# Varying a minibinder against the glycine cleavage system H protein

A phenylalanine, the only aromatic residue of the site, sits on a strand among valines and acidic side chains. It belongs to our target, the glycine cleavage system H protein from Basidiomycota.

Target sequence: MSLRALARPVAAALRAPRFTAAPRVAGVRFGSTTRFSKDHEWVTYDDATKIGVVGITDYAQKALGDVVFVELPQEGTEVEEGESIGAVESVKAASDIYAPVSGVVEAINEALGDQPSLLNKSPEQDGWLAKIKVSDEGQFLALLDAEAYKAHCEGA

The binder is a helical miniprotein of 86 residues.

Starting sequence: GPSLEELFDELMDAAENEPDEVKDFMVRMVRYAKRNPSKMPKVDQIFRLLREMLSVLEEVGEEEKKAVYRMYRELAKVALRVLEPQ

Folding the sequences together gives this model.
Amino acid sequence: MSLRALARPVAAALRAPRFTAAPRVAGVRFGSTTRFSKDHEWVTYDDATKIGVVGITDYAQKALGDVVFVELPQEGTEVEEGESIGAVESVKAASDIYAPVSGVVEAINEALGDQPSLLNKSPEQDGWLAKIKVSDEGQFLALLDAEAYKAHCEGA
Amino acid sequence: GPSLEELFDELMDAAENEPDEVKDFMVRMVRYAKRNPSKMPKVDQIFRLLREMLSVLEEVGEEEKKAVYRMYRELAKVALRVLEPQ
Repeated sequence: MSLRALARPVAAALRAPRFTAAPRVAGVRFGSTTRFSKDHEWVTYDDATKIGVVGITDYAQKALGDVVFVELPQEGTEVEEGESIGAVESVKAASDIYAPVSGVVEAINEALGDQPSLLNKSPEQDGWLAKIKVSDEGQFLALLDAEAYKAHCEGA
Repeated sequence: GPSLEELFDELMDAAENEPDEVKDFMVRMVRYAKRNPSKMPKVDQIFRLLREMLSVLEEVGEEEKKAVYRMYRELAKVALRVLEPQ
């Protein structure tokens, strides 16, 4: 009784991987993606709505220390990439907020007026600053992904 | 409620004696400025002077700190008087 030769092969070892999925169907999208500016802003962008939610990173809030005041743009304001749109003031510092993408400000986080410490407690969630209807998706795509942003913070 | 000068005196007392309370007094001054928008430039000047003082305090010895607090308190009082009084 020959065994098994059939235990081969090893034919499996010769086959190309079958888990190479077809490219995602065009136009199908899952969730939002987050990218970062070199000025320590994060943007979570939903390409179905064209809304980018903007805030400061945990790295930025640690560098600022205790936040005492946040100046936000007005809703309806048209902003340009790189433009100063507000400021964060802490005990030890004041820092401008720069628009990471061009667009129209559709909402601001009004809670920061009464509770600026949300920027320290929840900088990347409840401490969001503004929502921008993005006018140029290419500007978002040019921002740093998470790996590149981490390298930016570590490289100084 | 307290005047801007009273809030300033409390802020400077905290900076010298109770540094953990400085944040709370700065927040109180911001709230004052929101209720009194014409005072916002004075509050901004006070915060700028406070941050300069805190920076200087990191560079001087213990024996010099009392003089630094006195100097910056007097500079800020001049700024309050020179900027649009109300």

Nothing here has been made or measured; structures and outcomes alike are computed. Each candidate is built from, and compared with, the best design so far, called the template.

## 1. L to H at position 54

The mutation to consider is L to H at position 54: predicted binding worsens sharply. In the binder's third helix, L54 only grazes target V91, yet the histidine candidate cannot be placed reliably on the target. So slight a contact does not explain the loss. L54 stays.

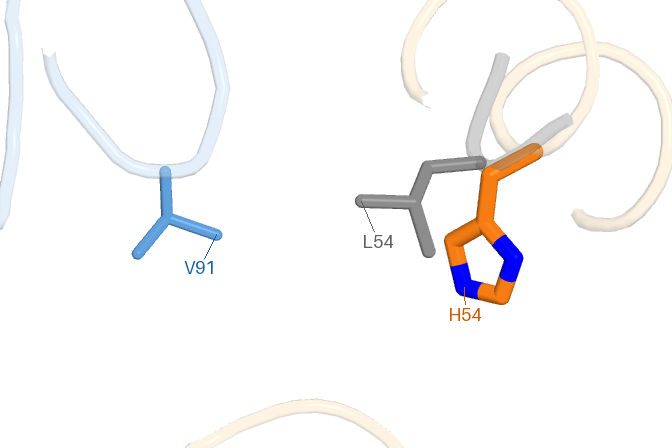
L to H at position 54, overlaid on the template's pose, with the old side chain gray, the new one orange and target V91 blue. Dashes in these pictures mark polar contacts in a single prediction; the description keeps to bonds found in a majority of the models.

## 2. R to H at position 31

Built with R to H at position 31, this candidate is the stronger predicted binder. In the second helix, R31 hydrogen-bonds to the backbone of target D114, whereas H31 merely brushes target G113. The contacts do not account for the gain. H31 enters the template.

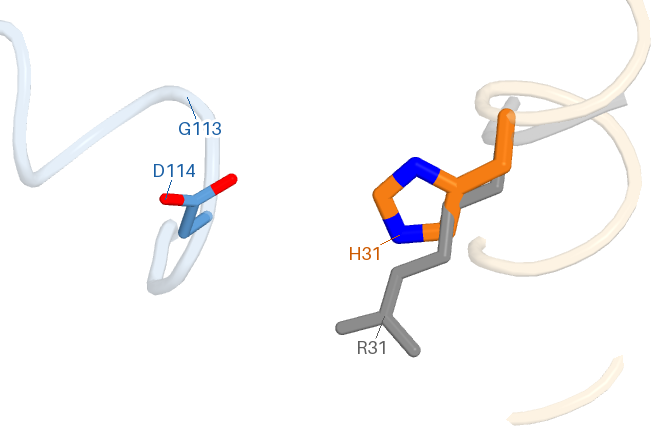
R to H at position 31, beside target G113 and D114.

## 3. D to R at position 44 and L to Y at position 54

Under D to R at position 44 and L to Y at position 54, predicted affinity rises greatly. In the third helix, D44 holds a negative charge near target E89. R44 instead forms salt bridges with target E71 and E89 and rests against F69 and E89. Y54, like the leucine, only skims target V91. Elsewhere, binder K23 gains contact with target V91, and binder M40 with target F69.

Turning repulsion into attraction is a plausible explanation, but the mutations arrive together, so neither can take sole credit. Both are carried forward.

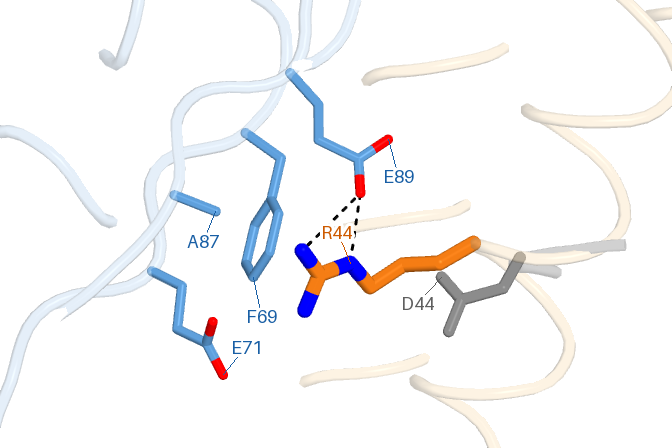
D to R at position 44, with target F69, E71, A87 and E89.

## 4. H to R at position 31

For H to R at position 31, the affinity prediction reads about level. H31 lightly touches target D114, and the restored arginine finds no lasting partner. Histidine's earlier advantage may therefore depend on the surrounding interface. The template keeps H31.

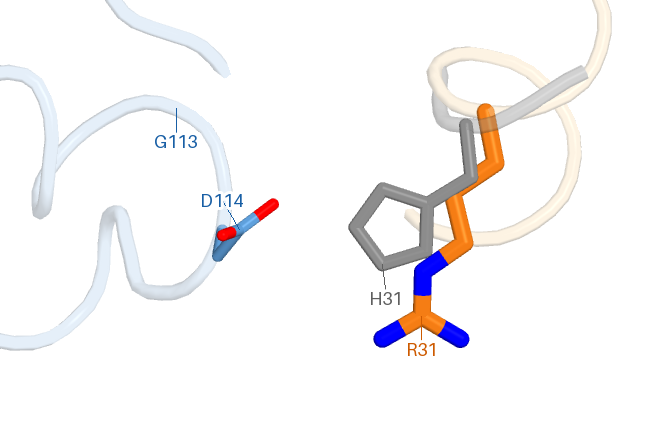
H to R at position 31, near target G113 and D114.

## 5. V to N at position 30

Here the mutation is V to N at position 30, and modelled binding becomes much worse. V30, in the second helix, lies against target F69. Asparagine keeps that contact and adds a hydrogen bond to the backbone of target V68, while binder H31 and K34 gain polar links to target D114.

However, binder R44 loses its salt bridge to target E71, and binder K34 and R51 lose hydrogen bonds to the target backbone at G113 and S90, respectively. A polar group here appears to unsettle the wider interface. V30 stays.

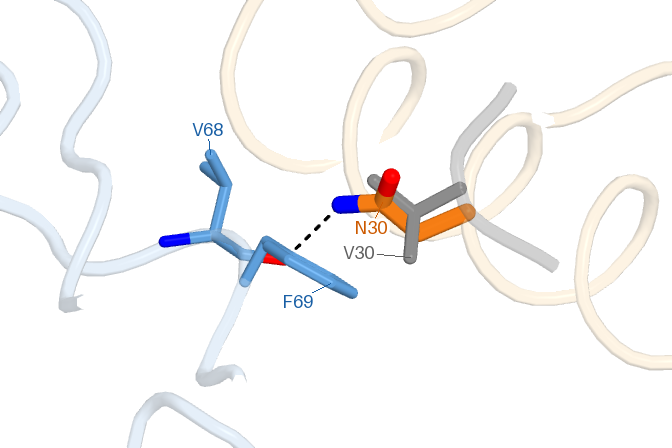
V to N at position 30, with target V68 and F69.

## 6. R to A at position 51

The candidate carrying R to A at position 51 is the weaker predicted binder. From the third helix, R51 lies along target E89, K92 and A93, forming a salt bridge with E89 and a hydrogen bond to the S90 backbone. Alanine reaches only A93. Binder V22, R44 and F47 gain packing against target V91, E71 and V68, respectively, but apparently this cannot replace what arginine supplies. R51 stays.

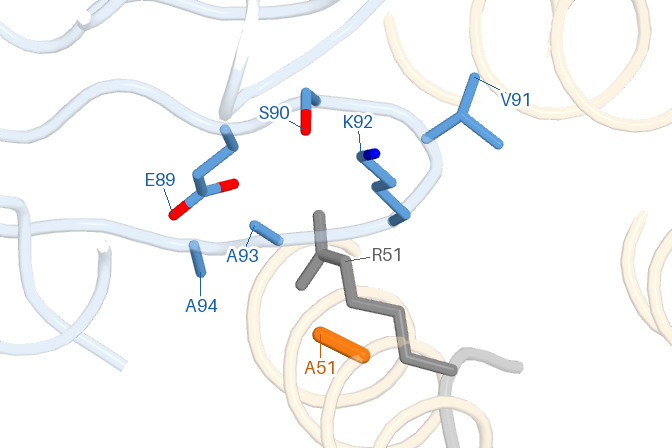
R to A at position 51, facing target E89 through A94.

## 7. K to Y at position 34

With K to Y at position 34, computed affinity goes up. K34, in the second helix, hydrogen-bonds to the backbone of target G113. Tyrosine instead settles against both G113 and F69, suggesting that a ring covering the target's phenylalanine is worth more than that bond. Y34 joins the template.

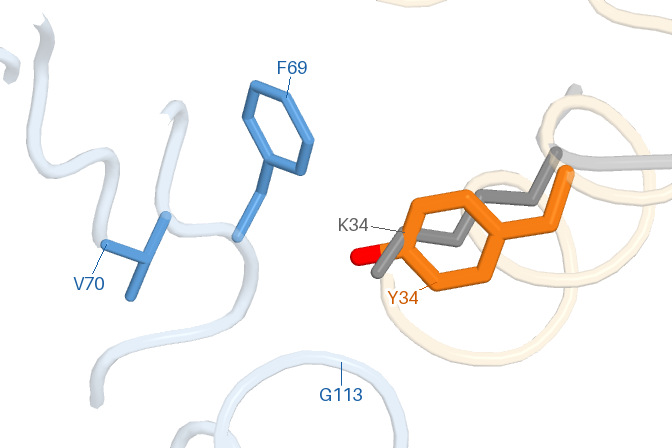
K to Y at position 34, with target F69, V70 and G113.

## 8. V to L at position 30

For V to L at position 30, the affinity prediction points steeply down. Leucine contacts target V68 as well as F69, and binder K23 also reaches V68. Meanwhile, binder Y34 loses its packing against target G113, and binder M40 against target F69. Leucine is still hydrophobic, so its extra bulk probably displaces its neighbours. The template keeps valine.

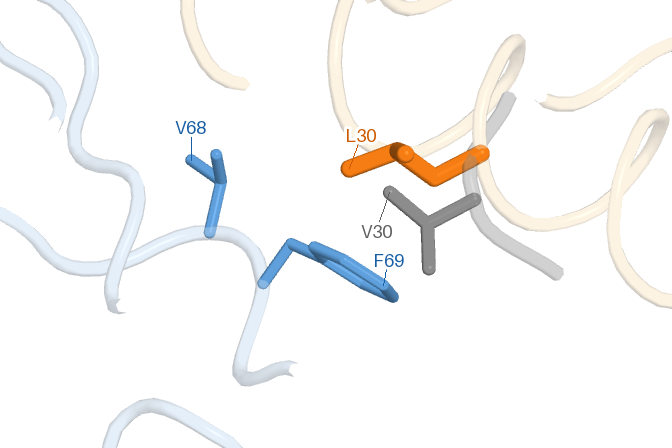
V to L at position 30, beside target V68 and F69.

## 9. R to I at position 51

Now take R to I at position 51: predicted binding deteriorates severely. Isoleucine can reproduce neither arginine's salt bridge to target E89 nor its side-chain hydrogen bond to the target backbone at S90. That may be why no dependable bound arrangement emerges. The template is unchanged.

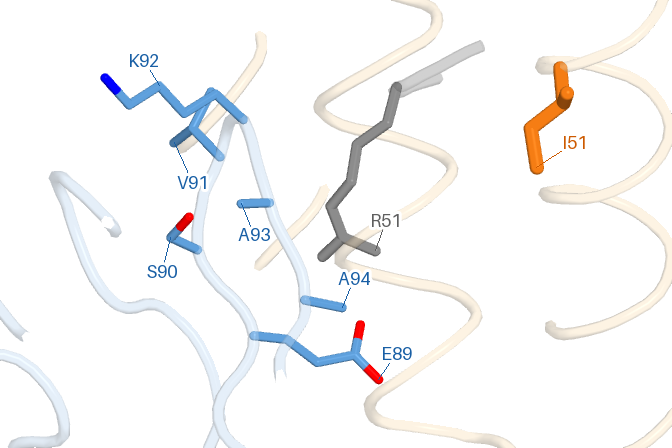
R to I at position 51, overlaid on the template's pose beside target E89 through A94.

## 10. R to N at position 51

Made with R to N at position 51, this candidate is expected to be a far weaker binder. Its placement on the target is uncertain. Asparagine can form hydrogen bonds, but it is short and neutral, so polarity alone seems insufficient where arginine spans target E89 to A93. R51 remains.

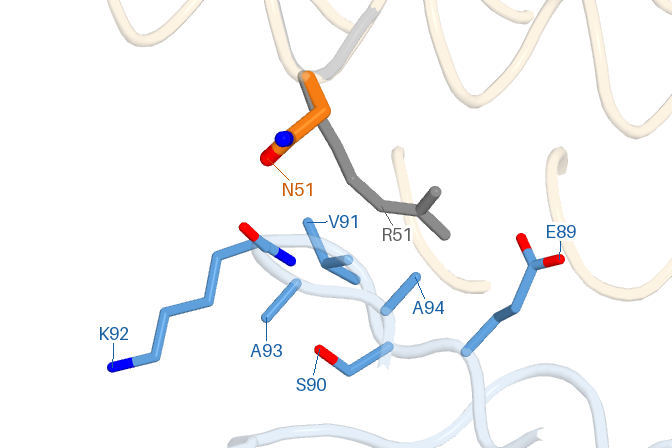
R to N at position 51, superimposed on the template's pose near target E89 through A94.

## 11. K to A at position 23

Under K to A at position 23, predicted affinity holds roughly steady. K23, in the second helix, leans on target D66 and V91. Alanine retains the D66 contact, and binder H31 gains a hydrogen bond to the backbone of target G113. Lysine's length and charge look dispensable, but without a clear gain the template keeps K23.

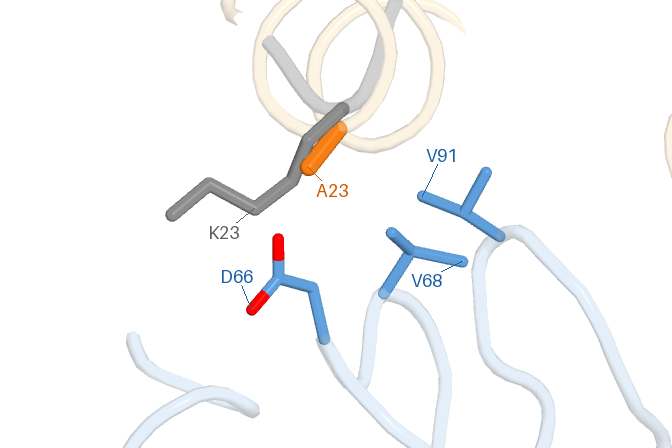
K to A at position 23, with target D66, V68 and V91.

## 12. R to V at position 51

For R to V at position 51, computed affinity reads far lower. No convincing complex is modelled, and valine lacks the reach and charge that arginine brings to target E89. Alanine lacks them too at a smaller cost, a difference the contacts leave unexplained. Arginine is retained.

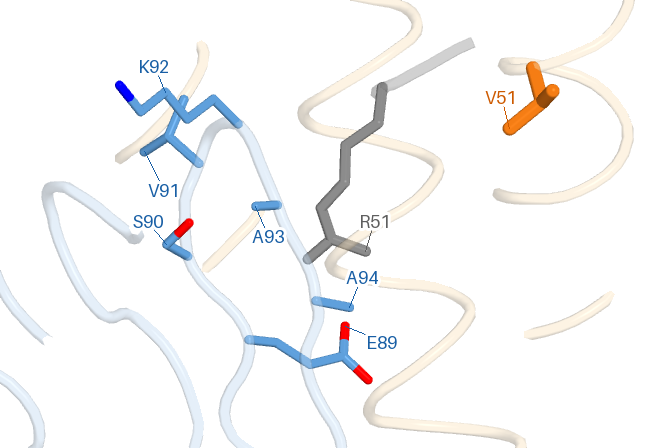
R to V at position 51, laid over the template's pose alongside target E89 through A94.

## 13. M to W at position 26 and M to V at position 40

Consider M to W at position 26 together with M to V at position 40: predicted binding worsens greatly. In the template, M26 of the second helix nestles against target V68 and V91, while M40 of the third meets target F69. The candidate has no trustworthy fit. Tryptophan may be too bulky, valine too short, or both. The methionines stay.

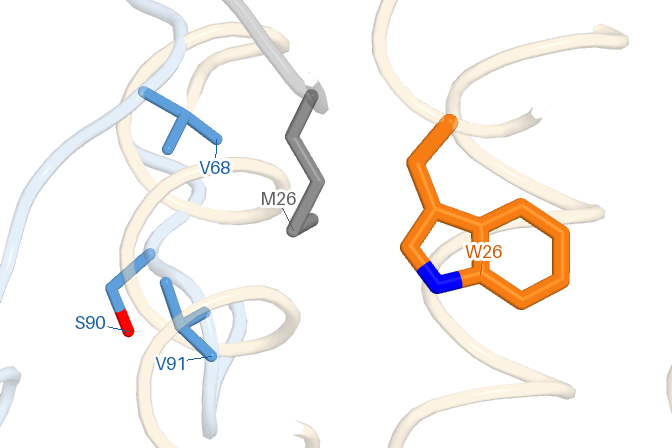
M to W at position 26, overlaid on the template's pose with target V68, S90 and V91.

## 14. H to N at position 31 and F to A at position 47

The candidate combining H to N at position 31 with F to A at position 47 is a much weaker predicted binder. Its bound position is unresolved. In the template, H31 brushes target G113 and D114, and F47, in the third helix, grazes target V68 and E89. These light contacts explain little. Losing the ring might disturb the binder's own packing, but neither mutation is isolated, and neither is kept.

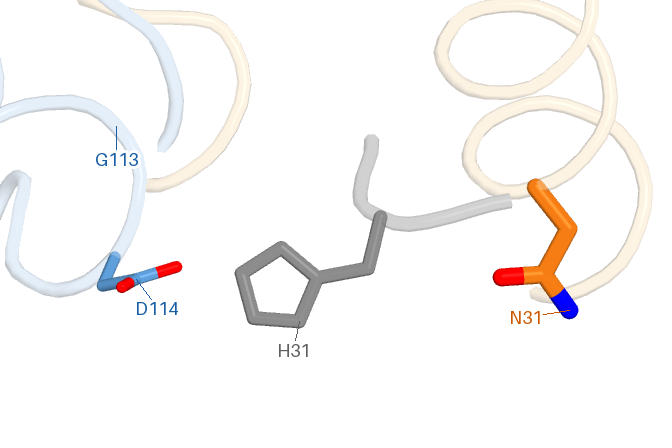
H to N at position 31, superimposed on the template's pose near target G113 and D114.

## 15. R to W at position 44

With R to W at position 44, modelled affinity falls steeply. R44 lies against target F69 while pairing with E71 and E89. Tryptophan offers a broad surface but no charge for those glutamates, a likely reason the candidate cannot be positioned with confidence. R44 stays.

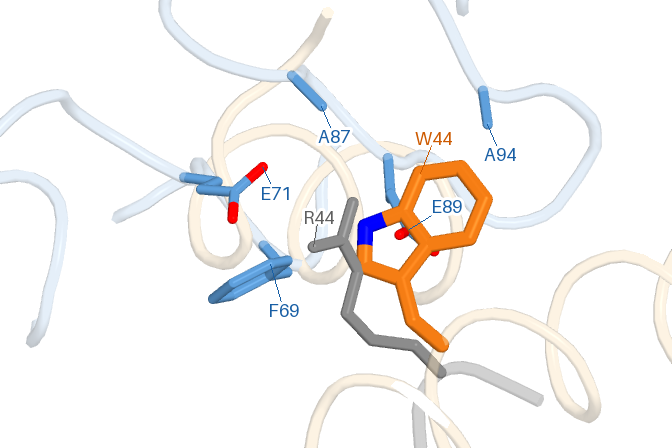
R to W at position 44, overlaid on the template's pose with target F69, E71, A87, E89 and A94.

## 16. R to I at position 44

For R to I at position 44, the affinity prediction is sharply down. Isoleucine cannot form arginine's salt bridges to target E71 and E89, and no reliable complex emerges. Since aromatic and aliphatic replacements both fare badly, hydrophobic packing alone seems inadequate here. The template stands.

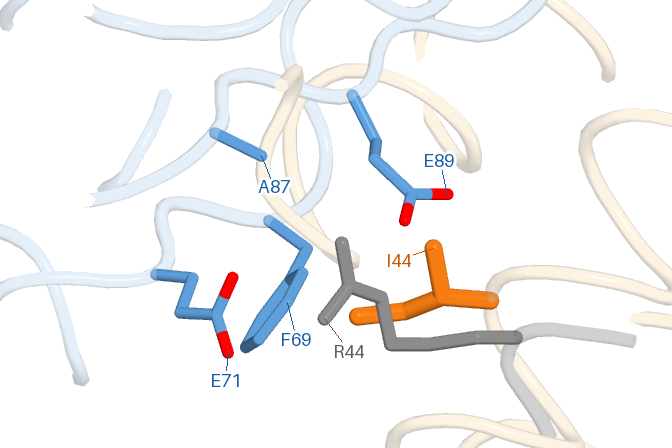
R to I at position 44, laid over the template's pose with target F69, E71, A87 and E89.

## 17. M to F at position 26 and Y to F at position 34

The mutations here are M to F at position 26 and Y to F at position 34: predicted binding is far worse. In the template, M26 contacts target V68 and V91, and Y34 contacts target F69 and G113. The candidate's placement is too uncertain to compare. Position 34 loses only a hydroxyl, and both candidates with a ring at position 26 fare badly, which casts suspicion on that position without isolating it. Neither mutation is adopted.

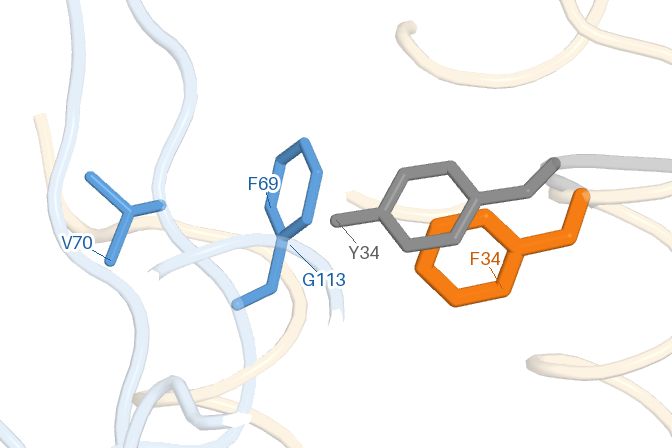
Y to F at position 34, overlaid on the template's pose with target F69, V70 and G113.

## The design and its interface

Candidate 7 is the best overall, with a confidently modelled interface and far better predicted binding than the start. It carries R to H at position 31, K to Y at position 34, D to R at position 44 and L to Y at position 54.

Final sequence: GPSLEELFDELMDAAENEPDEVKDFMVRMVHYAYRNPSKMPKVRQIFRLLREMYSVLEEVGEEEKKAVYRMYRELAKVALRVLEPQ

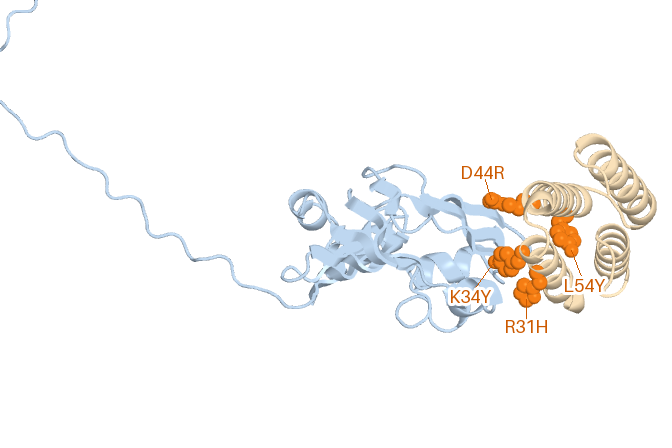
The whole final complex, with the target pale blue, the binder pale orange and side chains that differ from the start as orange spheres.

The predictions favor long, positive side chains facing the target's glutamates: binder R44 pairing with target E71 and E89, and binder R51 engaging target E89 and the S90 backbone. Beside these, they favor closely fitted hydrophobic contacts. Compact V30, aromatic Y34 and flexible M40 on the binder gather around target F69, while binder M26 covers target V68 and V91, joined at V68 by binder V27. Binder position 23 tolerates alanine, and the preference at 31 seems to depend on context.

They disfavor trading either arginine for a neutral residue, placing a polar or larger side chain at position 30, and putting histidine at 54. On the less direct evidence of paired mutations, they also caution against an acid at 44, a ring at 26, and smaller side chains at 40 or 47.